The target was a bacterial DUF3127 domain-containing protein.

Target sequence: METKILKVVRQGEAFGVQSSKTENGTIQKCNIVLREMGGSKFENEYVCAMLGNLAACRFYEGDVVAATLRFSTHEYQNQVFQEILCTDIVKLNK

Starting antibody Fv, numbered sequentially along each chain: VH: QITLKESGPTLVKPTQTLTLTCTFSGFSLDDEEAGNSWIRQPPGKALEWLASINSNDKKSYNPSLKSRLTVTKDTSKNQVVLTMTNMDPVDTATYYCARTYDVMFLYWGQGTLVTVSS VL: DIQMTQSPSSLSTSVGDRVTITCRASQDVDYELAWYQQKPGKAPKLLIYDAFNLLSGVASRFSGSGSGTDFTFTISSLQPEDVATYFCQQKLGLPYTFGQGTKLEIK

Structure prediction before any mutation:
């Protein structure tokens, strides 16, 4: 996992996804797009998932955040899925 | 190797209850990462999601059909069962069962055509 | 319900040509979109998840792009084995809904 200082490009609305880890069989998820702050049109961007209570946090285009990202792959039944999870995020500026 | 196979009646009369069974191998119903779903495709029309069930027995249903649908599982028999009440000729379709991962339908059975007519 | 509308409904083109199929959602579905291939008489096969991620083992000539309401599926160089119906599926909200499909043929 890495903690990065990134700019919020956009955040989608929260929605329910299947999870066997919860009593209801679901967990909240949203996607957030984060971009490295170098000024180039080729800066890295990340489409990250936020899960559970973190999916309820709201950030807006242009916010500067400290975000902790977990980059992984997940193999399921002979298929490999790419995963980028935002596990912690905090707004740095006002 | 993952396989799923739908079984049940191919002809049903209007008002009757349809019961379809999906029998599978190559995975466990206790798998915390995935679930099982039923999808149908009327002749010449788009696919329609019907119901899903996960390892925790959490069920979800297409809201337009919820009052007519029940999905259950039997882990000891490697089966998922769909029951659909009050069948009508418009319910004529190929019915598929599928292994569901992250609300995507990763592996499908071959499908079974169910015709509803007098 | 979120309606998924595909364009074109059918397409006939030559081997080696670039194929583009679009999918429009009636509501913002973010990146929660999948693409499937269904060959005649067969069950659908998942190709692309989260709008742009290829499933492992899927040929690199297939790609997806877009977010929100407008999505594109591309075959960079059509091969004979790509004759099929292609359709999108939104996975944001219940009921999960599918596009009506695009039938792809070789002329």
């Amino acid at each position: 996992m890495e903690t990065k200082i990134l700019k919020v490009v956009r955040q989608g609305e929260a929605f329910g996804v299947q999870s066997s880890k919860t009593e209801n069989g679901t967990i909240q998820k949203c996607n957030i797009v984060l971009r490295e702050m170098g000024g180039s049109k080729f800066e890295n961007e990340y489409v990250c998932a936020m899960l559970g209570n973190l999916a309820a946090c709201r950030f807006y285009e242009g916010d500067v955040v400290a975000a902790t990202l977990r980059f992984s792959t997940h193999e399921y039944q002979n298929q490999v899925f790419q995963e980028i999870l935002c596990t912690d995020i905090v707004k740095l500026n006002k | 190797q993952i396989t799923l196979k739908e079984s049940g009646p191919t002809l049903v009369k209007p008002t009757q209850t349809l019961t379809l069974t999906c029998t599978f191998s190559g995975f466990s119903l206790d798998d915390e990462e995935a679930g099982n779903s039923w999808i149908r495709q009327p002749p010449g029309k788009a696919l329609e999601w019907l119901a899903s069930i996960n390892s925790n027995d959490k069920k979800s249903y297409n809201p337009s059909l919820k009052s007519r649908l029940t999905v259950t599982k039997d882990t000891s028999k490697n089966q998922v069962v769909l029951t659909m009440t009050n069948m009508d000729p418009v319910d004529t379709a190929t019915y598929y069962c599928a292994r569901t991962y992250d609300v995507m339908f990763l592996y499908w059975g071959q499908g079974t055509l169910v015709t509803v007519s007098s | 319900d979120i309606q998924m509308t595909q364009s074109p409904s059918s397409l006939s083109t030559s081997v080696g040509d670039r194929v583009t199929i679009t999918c429009r959602a009636s509501q913002d579905v973010d990146y929660e979109l999948a693409w499937y291939q269904q060959k005649p008489g067969k069950a659908p096969k998942l190709l692309i998840y989260d709008a742009f991620n290829l499933l492992s083992g899927v040929a690199s000539r297939f790609s997806g792009s877009g977010s929100g309401t407008d999505f594109t599926f591309t075959i960079s160089s059509l091969q004979p084995e790509d004759v099929a119906t292609y359709f999108c599926q939104q996975k944001l909200g219940l009921p999960y809904t599918f596009g009506q499909g695009t039938k792809l043929e070789i002329k």

All structures and binding effects described here were computed; none came from measurements.

The first design combined heavy Y107R, in CDR-H3, with light Y49M, in the framework. Neither tyrosine had assignable contacts, because the starting antibody could not be placed reliably on the target. The variant was predicted to bind less strongly than the start, which remained the running best. Its placement was also uncertain, so no contacts could explain the decline.

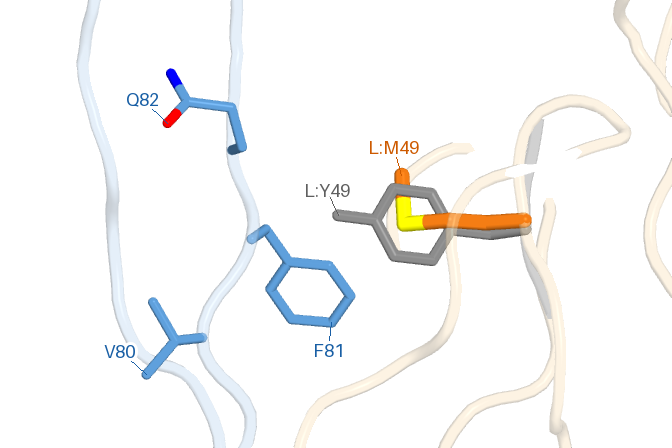
Light Y49M beside target V80, F81 and Q82, with the old side chain in gray, the new one in orange and target residues in blue. Only one of the repeated predictions is pictured each time, with dashes for its possible hydrogen bonds; some don't hold up in repeat predictions, and the text doesn't count them.

Heavy D102R reversed a charge in CDR-H3, replacing an aspartate whose partners were likewise unknown. In the model, this left the antibody better at binding, and the design became the running best. The complex now had a defined arrangement, in which the arginine formed a salt bridge with target E83 and both lay against and hydrogen-bonded to target H74. A long, positive side chain probably suited a site where aspartate would have faced a like charge.

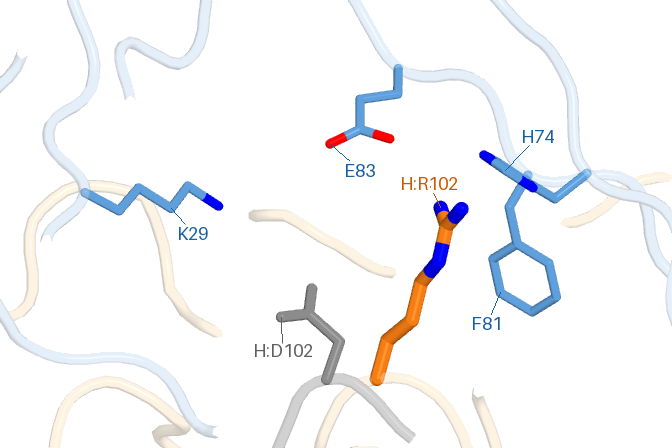
Heavy D102R with target K29, H74, F81 and E83.

On that background, heavy N54L replaced a CDR-H2 asparagine that had no persistent contact with the target. Predicted binding surpassed that of the running best, and the substitution was kept. The leucine rested on target Q18, S19 and S20, while heavy E33 gained a salt bridge to target K21 and heavy N56 a hydrogen bond to the backbone of target T22. Although heavy R102 lost its packing on target H74, the leucine seemed to seat the target loop where nearby polar groups could reach it.

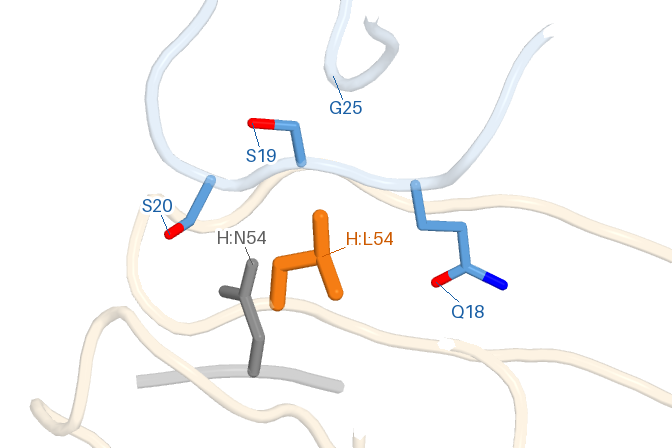
Heavy N54L with target Q18, S19, S20 and G25.

Heavy N56L and K58S were then made together in CDR-H2. The asparagine had hydrogen-bonded to the backbone of target S20 and T22; the lysine had bonded to the backbone of target E23 and lain along N24 and G25. The variant was expected to associate less readily than the running best and was set aside. Both new side chains only grazed the loop, and the salt bridge to target K21 disappeared. Leucine's lack of a polar group and serine's short reach could each have contributed.

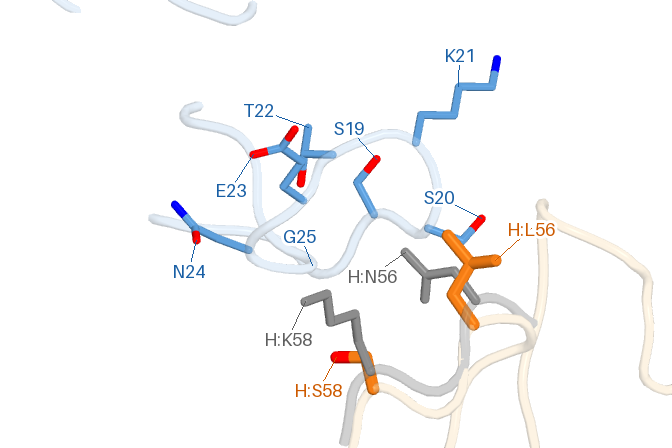
Heavy N56L and K58S along the target loop from S19 to G25.

The next design paired heavy F27G in CDR-H1 with heavy L106I in CDR-H3. The phenylalanine had only brushed target Q77, whereas the leucine had packed against target Y76, Q79 and F81. As modelled, the pair appeared to leave binding about the same, and it was not retained. Glycine stayed marginally in touch with target Q77, and isoleucine packed only against target Y76. Keeping an aliphatic side chain at heavy 106 may have been enough, despite some lost hydrogen bonds elsewhere.

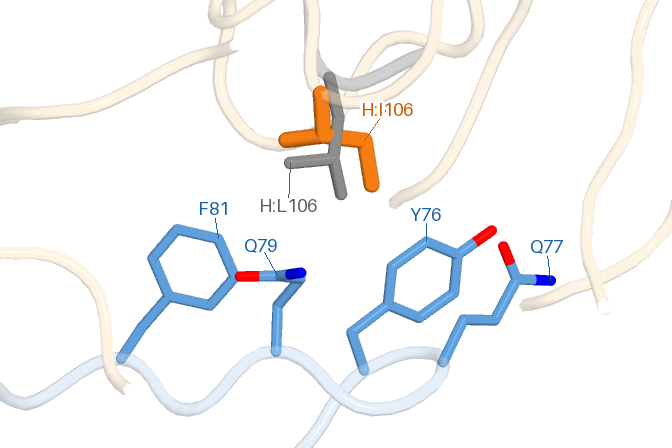
Heavy L106I with target Y76, Q77, Q79 and F81.

Heavy S55E in CDR-H2 was combined with light E32W in CDR-L1. The serine had lightly touched target S20, while the glutamate had formed a salt bridge with target K29, hydrogen-bonded to N31 and leaned on F15. The variant was predicted to bind far less strongly than the running best and was dropped. No reliable complex emerged. Exchanging a paired charge for a bulky ring was a plausible cause, but the heavy substitution might also have mattered.

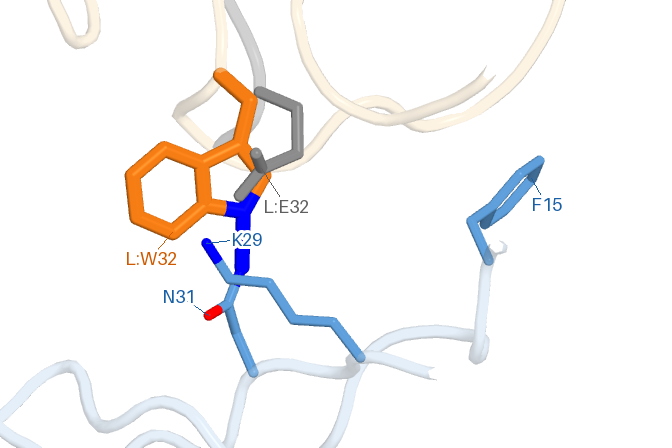
Light E32W with target F15, K29 and N31.

Heavy D31F and L106R altered both a CDR-H1 aspartate that hydrogen-bonded to target Y76 and the leucine lying against target Y76, Q79 and F81. In the model, they left the antibody far worse at binding, and neither was kept. Its position on the target became uncertain. Loss of the hydrogen bond, burial of a charge among aromatic rings, or both could have been responsible.

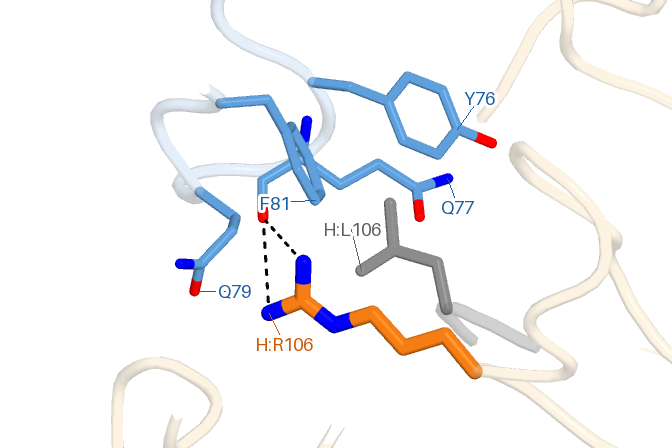
Heavy L106R with target Y76, Q77, Q79 and F81.

Heavy G26Y in CDR-H1 was tried with light Y49R. The glycine had scarcely reached target Q77, but the framework tyrosine had packed against target F81 and hydrogen-bonded to the backbone of Q82. Computed binding trailed far behind that of the running best, which stood. The variant could not be placed with confidence. Arginine may have been a poor replacement for a ring beside target F81, although its effect was not separated from that of the added bulk at heavy 26.

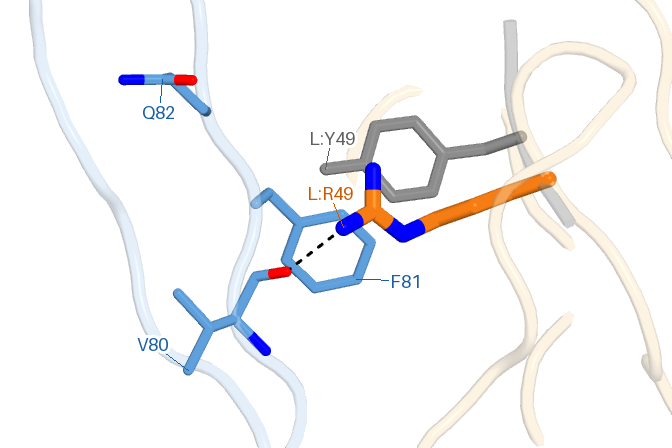
Light Y49R with target V80, F81 and Q82.

Heavy L54G removed the side chain that covered target Q18, S19 and S20. The variant was expected to associate less readily than the running best, so leucine stayed. Glycine made no lasting contact, and heavy E33 and N56 lost their polar links to the target loop. This supported the inference that the leucine's bulk organized its neighbours' interactions as well as supplying its own.

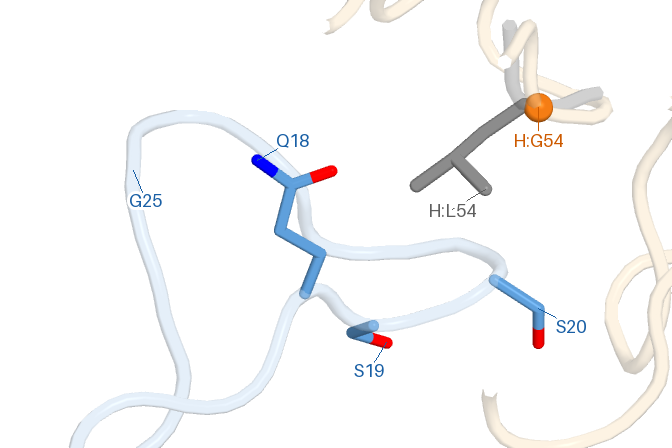
Heavy L54G with target Q18, S19, S20 and G25.

Heavy L106H changed only the leucine that met target Y76, Q79 and F81. As modelled, it severely impaired binding and was discarded. No dependable arrangement remained to inspect. Taken with the isoleucine and arginine designs, the result suggested that this aromatic patch preferred an aliphatic partner to a polar or charged one.

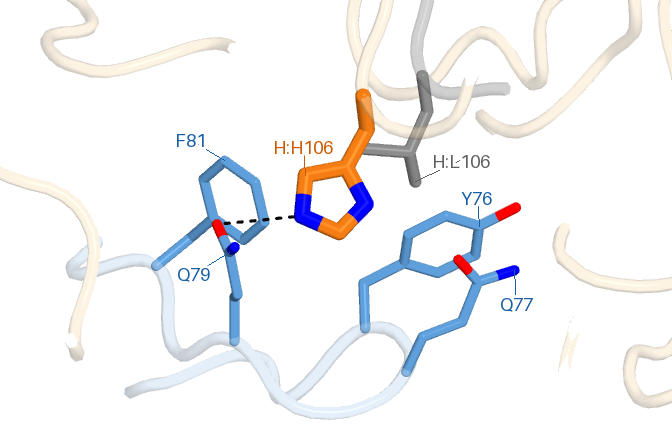
Heavy L106H with target Y76, Q77, Q79 and F81.

Light D30E lengthened a CDR-L1 aspartate that touched and hydrogen-bonded to target N31. The variant was predicted to bind less strongly than the running best and was not kept. Glutamate preserved that bond and also reached target G12 and the backbone of E13; elsewhere, heavy R102 regained packing on target H74 and heavy E32 lost a backbone hydrogen bond to target S20. These contacts did not readily explain the decline, though ordering a more flexible side chain may have carried a cost.

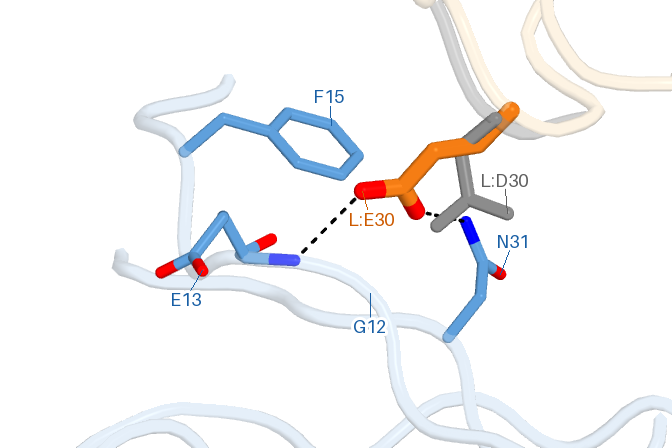
Light D30E with target G12, E13, F15 and N31.

Heavy F27L and Y101I exchanged aromatic side chains for aliphatic ones. The phenylalanine had skimmed target Q77, and the CDR-H3 tyrosine had sat against target H74, Y76 and F81, hydrogen-bonding to the histidine. In the model, the antibody appeared no better or worse at binding, and the running best was unchanged. Leucine settled against target Q77, while isoleucine kept Y76 and F81 but lost H74. Either the histidine contact mattered little or the new packing offset its loss.

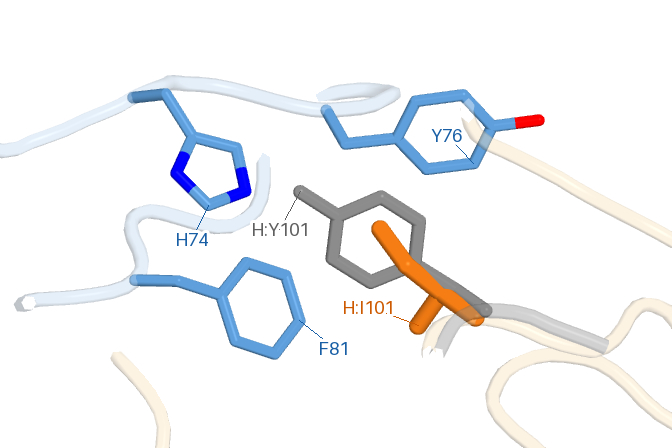
Heavy Y101I with target H74, Y76 and F81.

Light E32V, made alone, replaced the glutamate that engaged target F15, K29 and N31. Predicted binding fell far short of the running best's, and glutamate was retained. The complex was no longer well defined. Since designs with small valine and large tryptophan both fared badly, the missing charge and hydrogen bonding were a likelier cause than size.

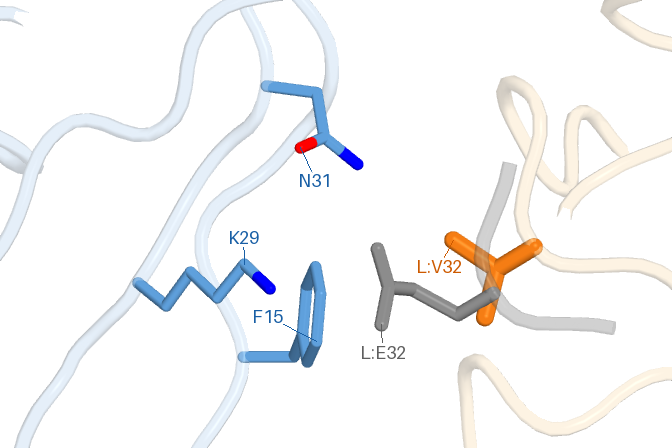
Light E32V with target F15, K29 and N31.

Heavy G35F in CDR-H1 was paired with heavy Y107R. The glycine had made no regular contact, while the tyrosine had rested on target Q77 and hydrogen-bonded to its backbone. The variant was expected to associate far more readily than the running best, and both substitutions were carried forward. Phenylalanine packed against target Q18, and arginine kept only the backbone bond. Heavy E32 now lay against target S20 and K21, and heavy L54 against target G25, although some packing on target Y76 and Q79 was lost. The ring may have filled an empty space, but this design alone could not apportion the gain.

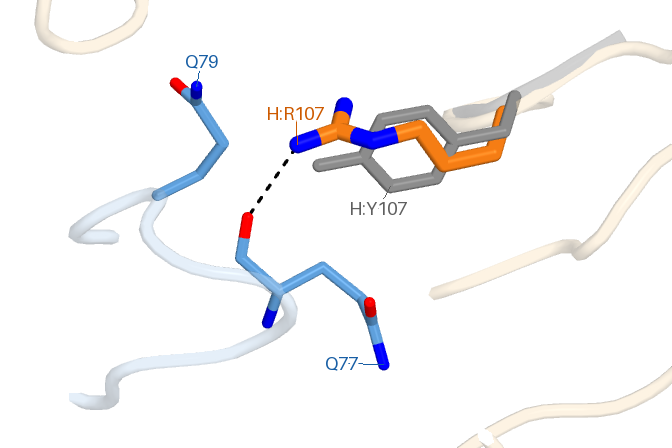
Heavy Y107R with target Q77 and Q79.

Heavy R107Y restored tyrosine in place of the arginine bonded to the backbone of target Q77. As modelled, it left binding essentially unaffected, so the running best kept arginine. Tyrosine made the same bond and recovered its packing. The near equivalence pointed to heavy G35F as the source of the preceding gain. It also hinted that light Y49M had caused the first design's decline, though on a different background.

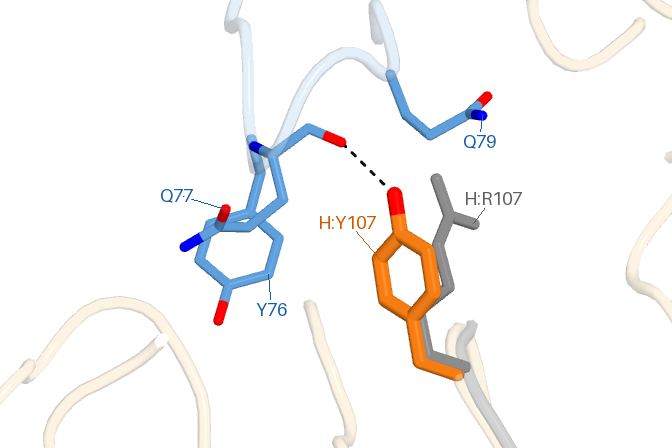
Heavy R107Y with target Y76, Q77 and Q79.

Heavy F35T put a small polar residue in place of the ring lying on target Q18. The variant was predicted to bind less strongly than the running best, and phenylalanine stayed. Threonine hardly reached that glutamine, heavy L54 lost its hold on it too, and heavy E32 no longer packed against target S20 and K21. Like glycine, threonine was probably too small to fill the space.

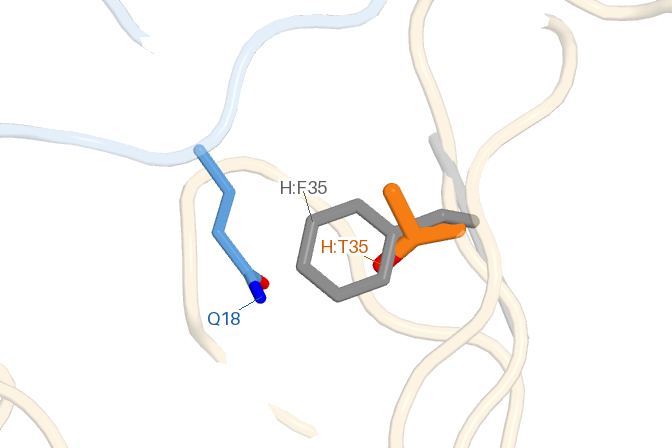
Heavy F35T with target Q18.

Heavy A34G in CDR-H1 was combined with heavy V103Q in CDR-H3. The alanine had packed against target Y76, and the valine had just brushed target V17. In the model, the pair left the antibody better at binding and became the running best. Glutamine lay against target V17 and hydrogen-bonded to the backbone of Q18. Glycine made only glancing contacts, but heavy D31 and E33 closed in on target Y76, while heavy R99 and M104 lost some packing. Glutamine's polar reach, the room left by glycine, or both may have helped.

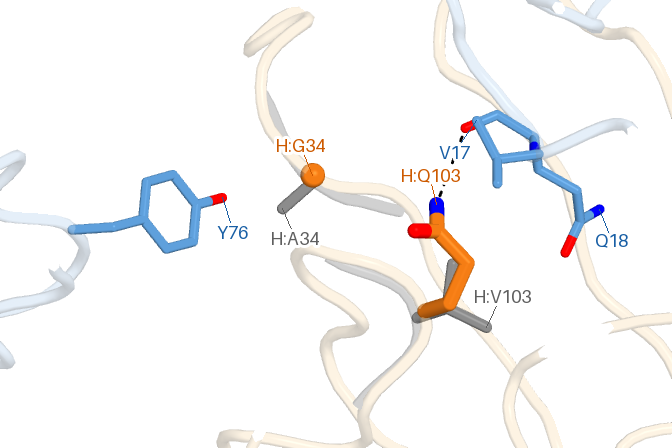
Heavy V103Q and A34G with target V17, Q18 and Y76.

That design ranked best overall, carrying heavy A34G, G35F, N54L, D102R, V103Q and Y107R with an unchanged light chain. It was predicted to bind far better than the start, through a confidently modelled interface.

Final sequence: VH: QITLKESGPTLVKPTQTLTLTCTFSGFSLDDEEGFNSWIRQPPGKALEWLASILSNDKKSYNPSLKSRLTVTKDTSKNQVVLTMTNMDPVDTATYYCARTYRQMFLRWGQGTLVTVSS VL: DIQMTQSPSSLSTSVGDRVTITCRASQDVDYELAWYQQKPGKAPKLLIYDAFNLLSGVASRFSGSGSGTDFTFTISSLQPEDVATYFCQQKLGLPYTFGQGTKLEIK

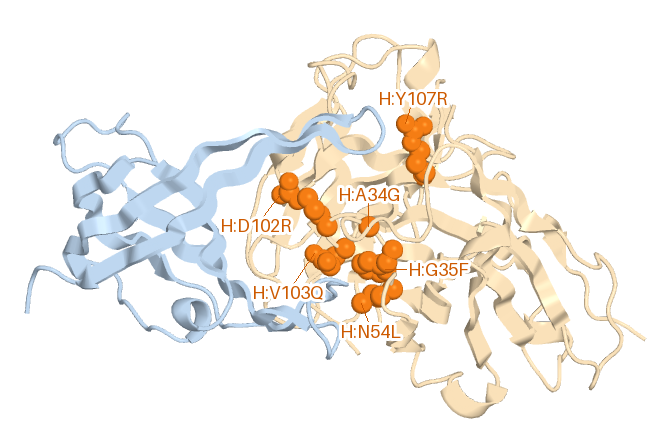
The whole final complex, with the target in pale blue, the antibody in pale orange and the side chains that differ from the start as orange spheres.

Around target Q18 and the following loop, the predictions favored large hydrophobic side chains, phenylalanine at heavy 35 and leucine at heavy 54, supported by polar heavy N56 and K58 and by heavy E33 opposite target K21. They also favored glutamine at heavy 103, within reach of the target backbone, though it was tested only together with glycine at heavy 34.

Against target Y76 and F81, they favored an aliphatic residue at heavy 106, a hydrophobic surface at heavy 101 and probably tyrosine at light 49. Arginine was preferred to aspartate at heavy 102, although its partners shifted from target H74 and E83 to F81 and the Q82 backbone in the final model, so the salt bridge may not have been its whole value. Heavy 107 accepted either arginine or tyrosine, each able to bond to the backbone of target Q77. Beside target K29 and N31, the preferred residues were glutamate at light 32 and the shorter aspartate at light 30.

The predictions weighed most clearly against a nonpolar residue at light 32 and a polar one at heavy 106, and also against small side chains at heavy 35 or 54.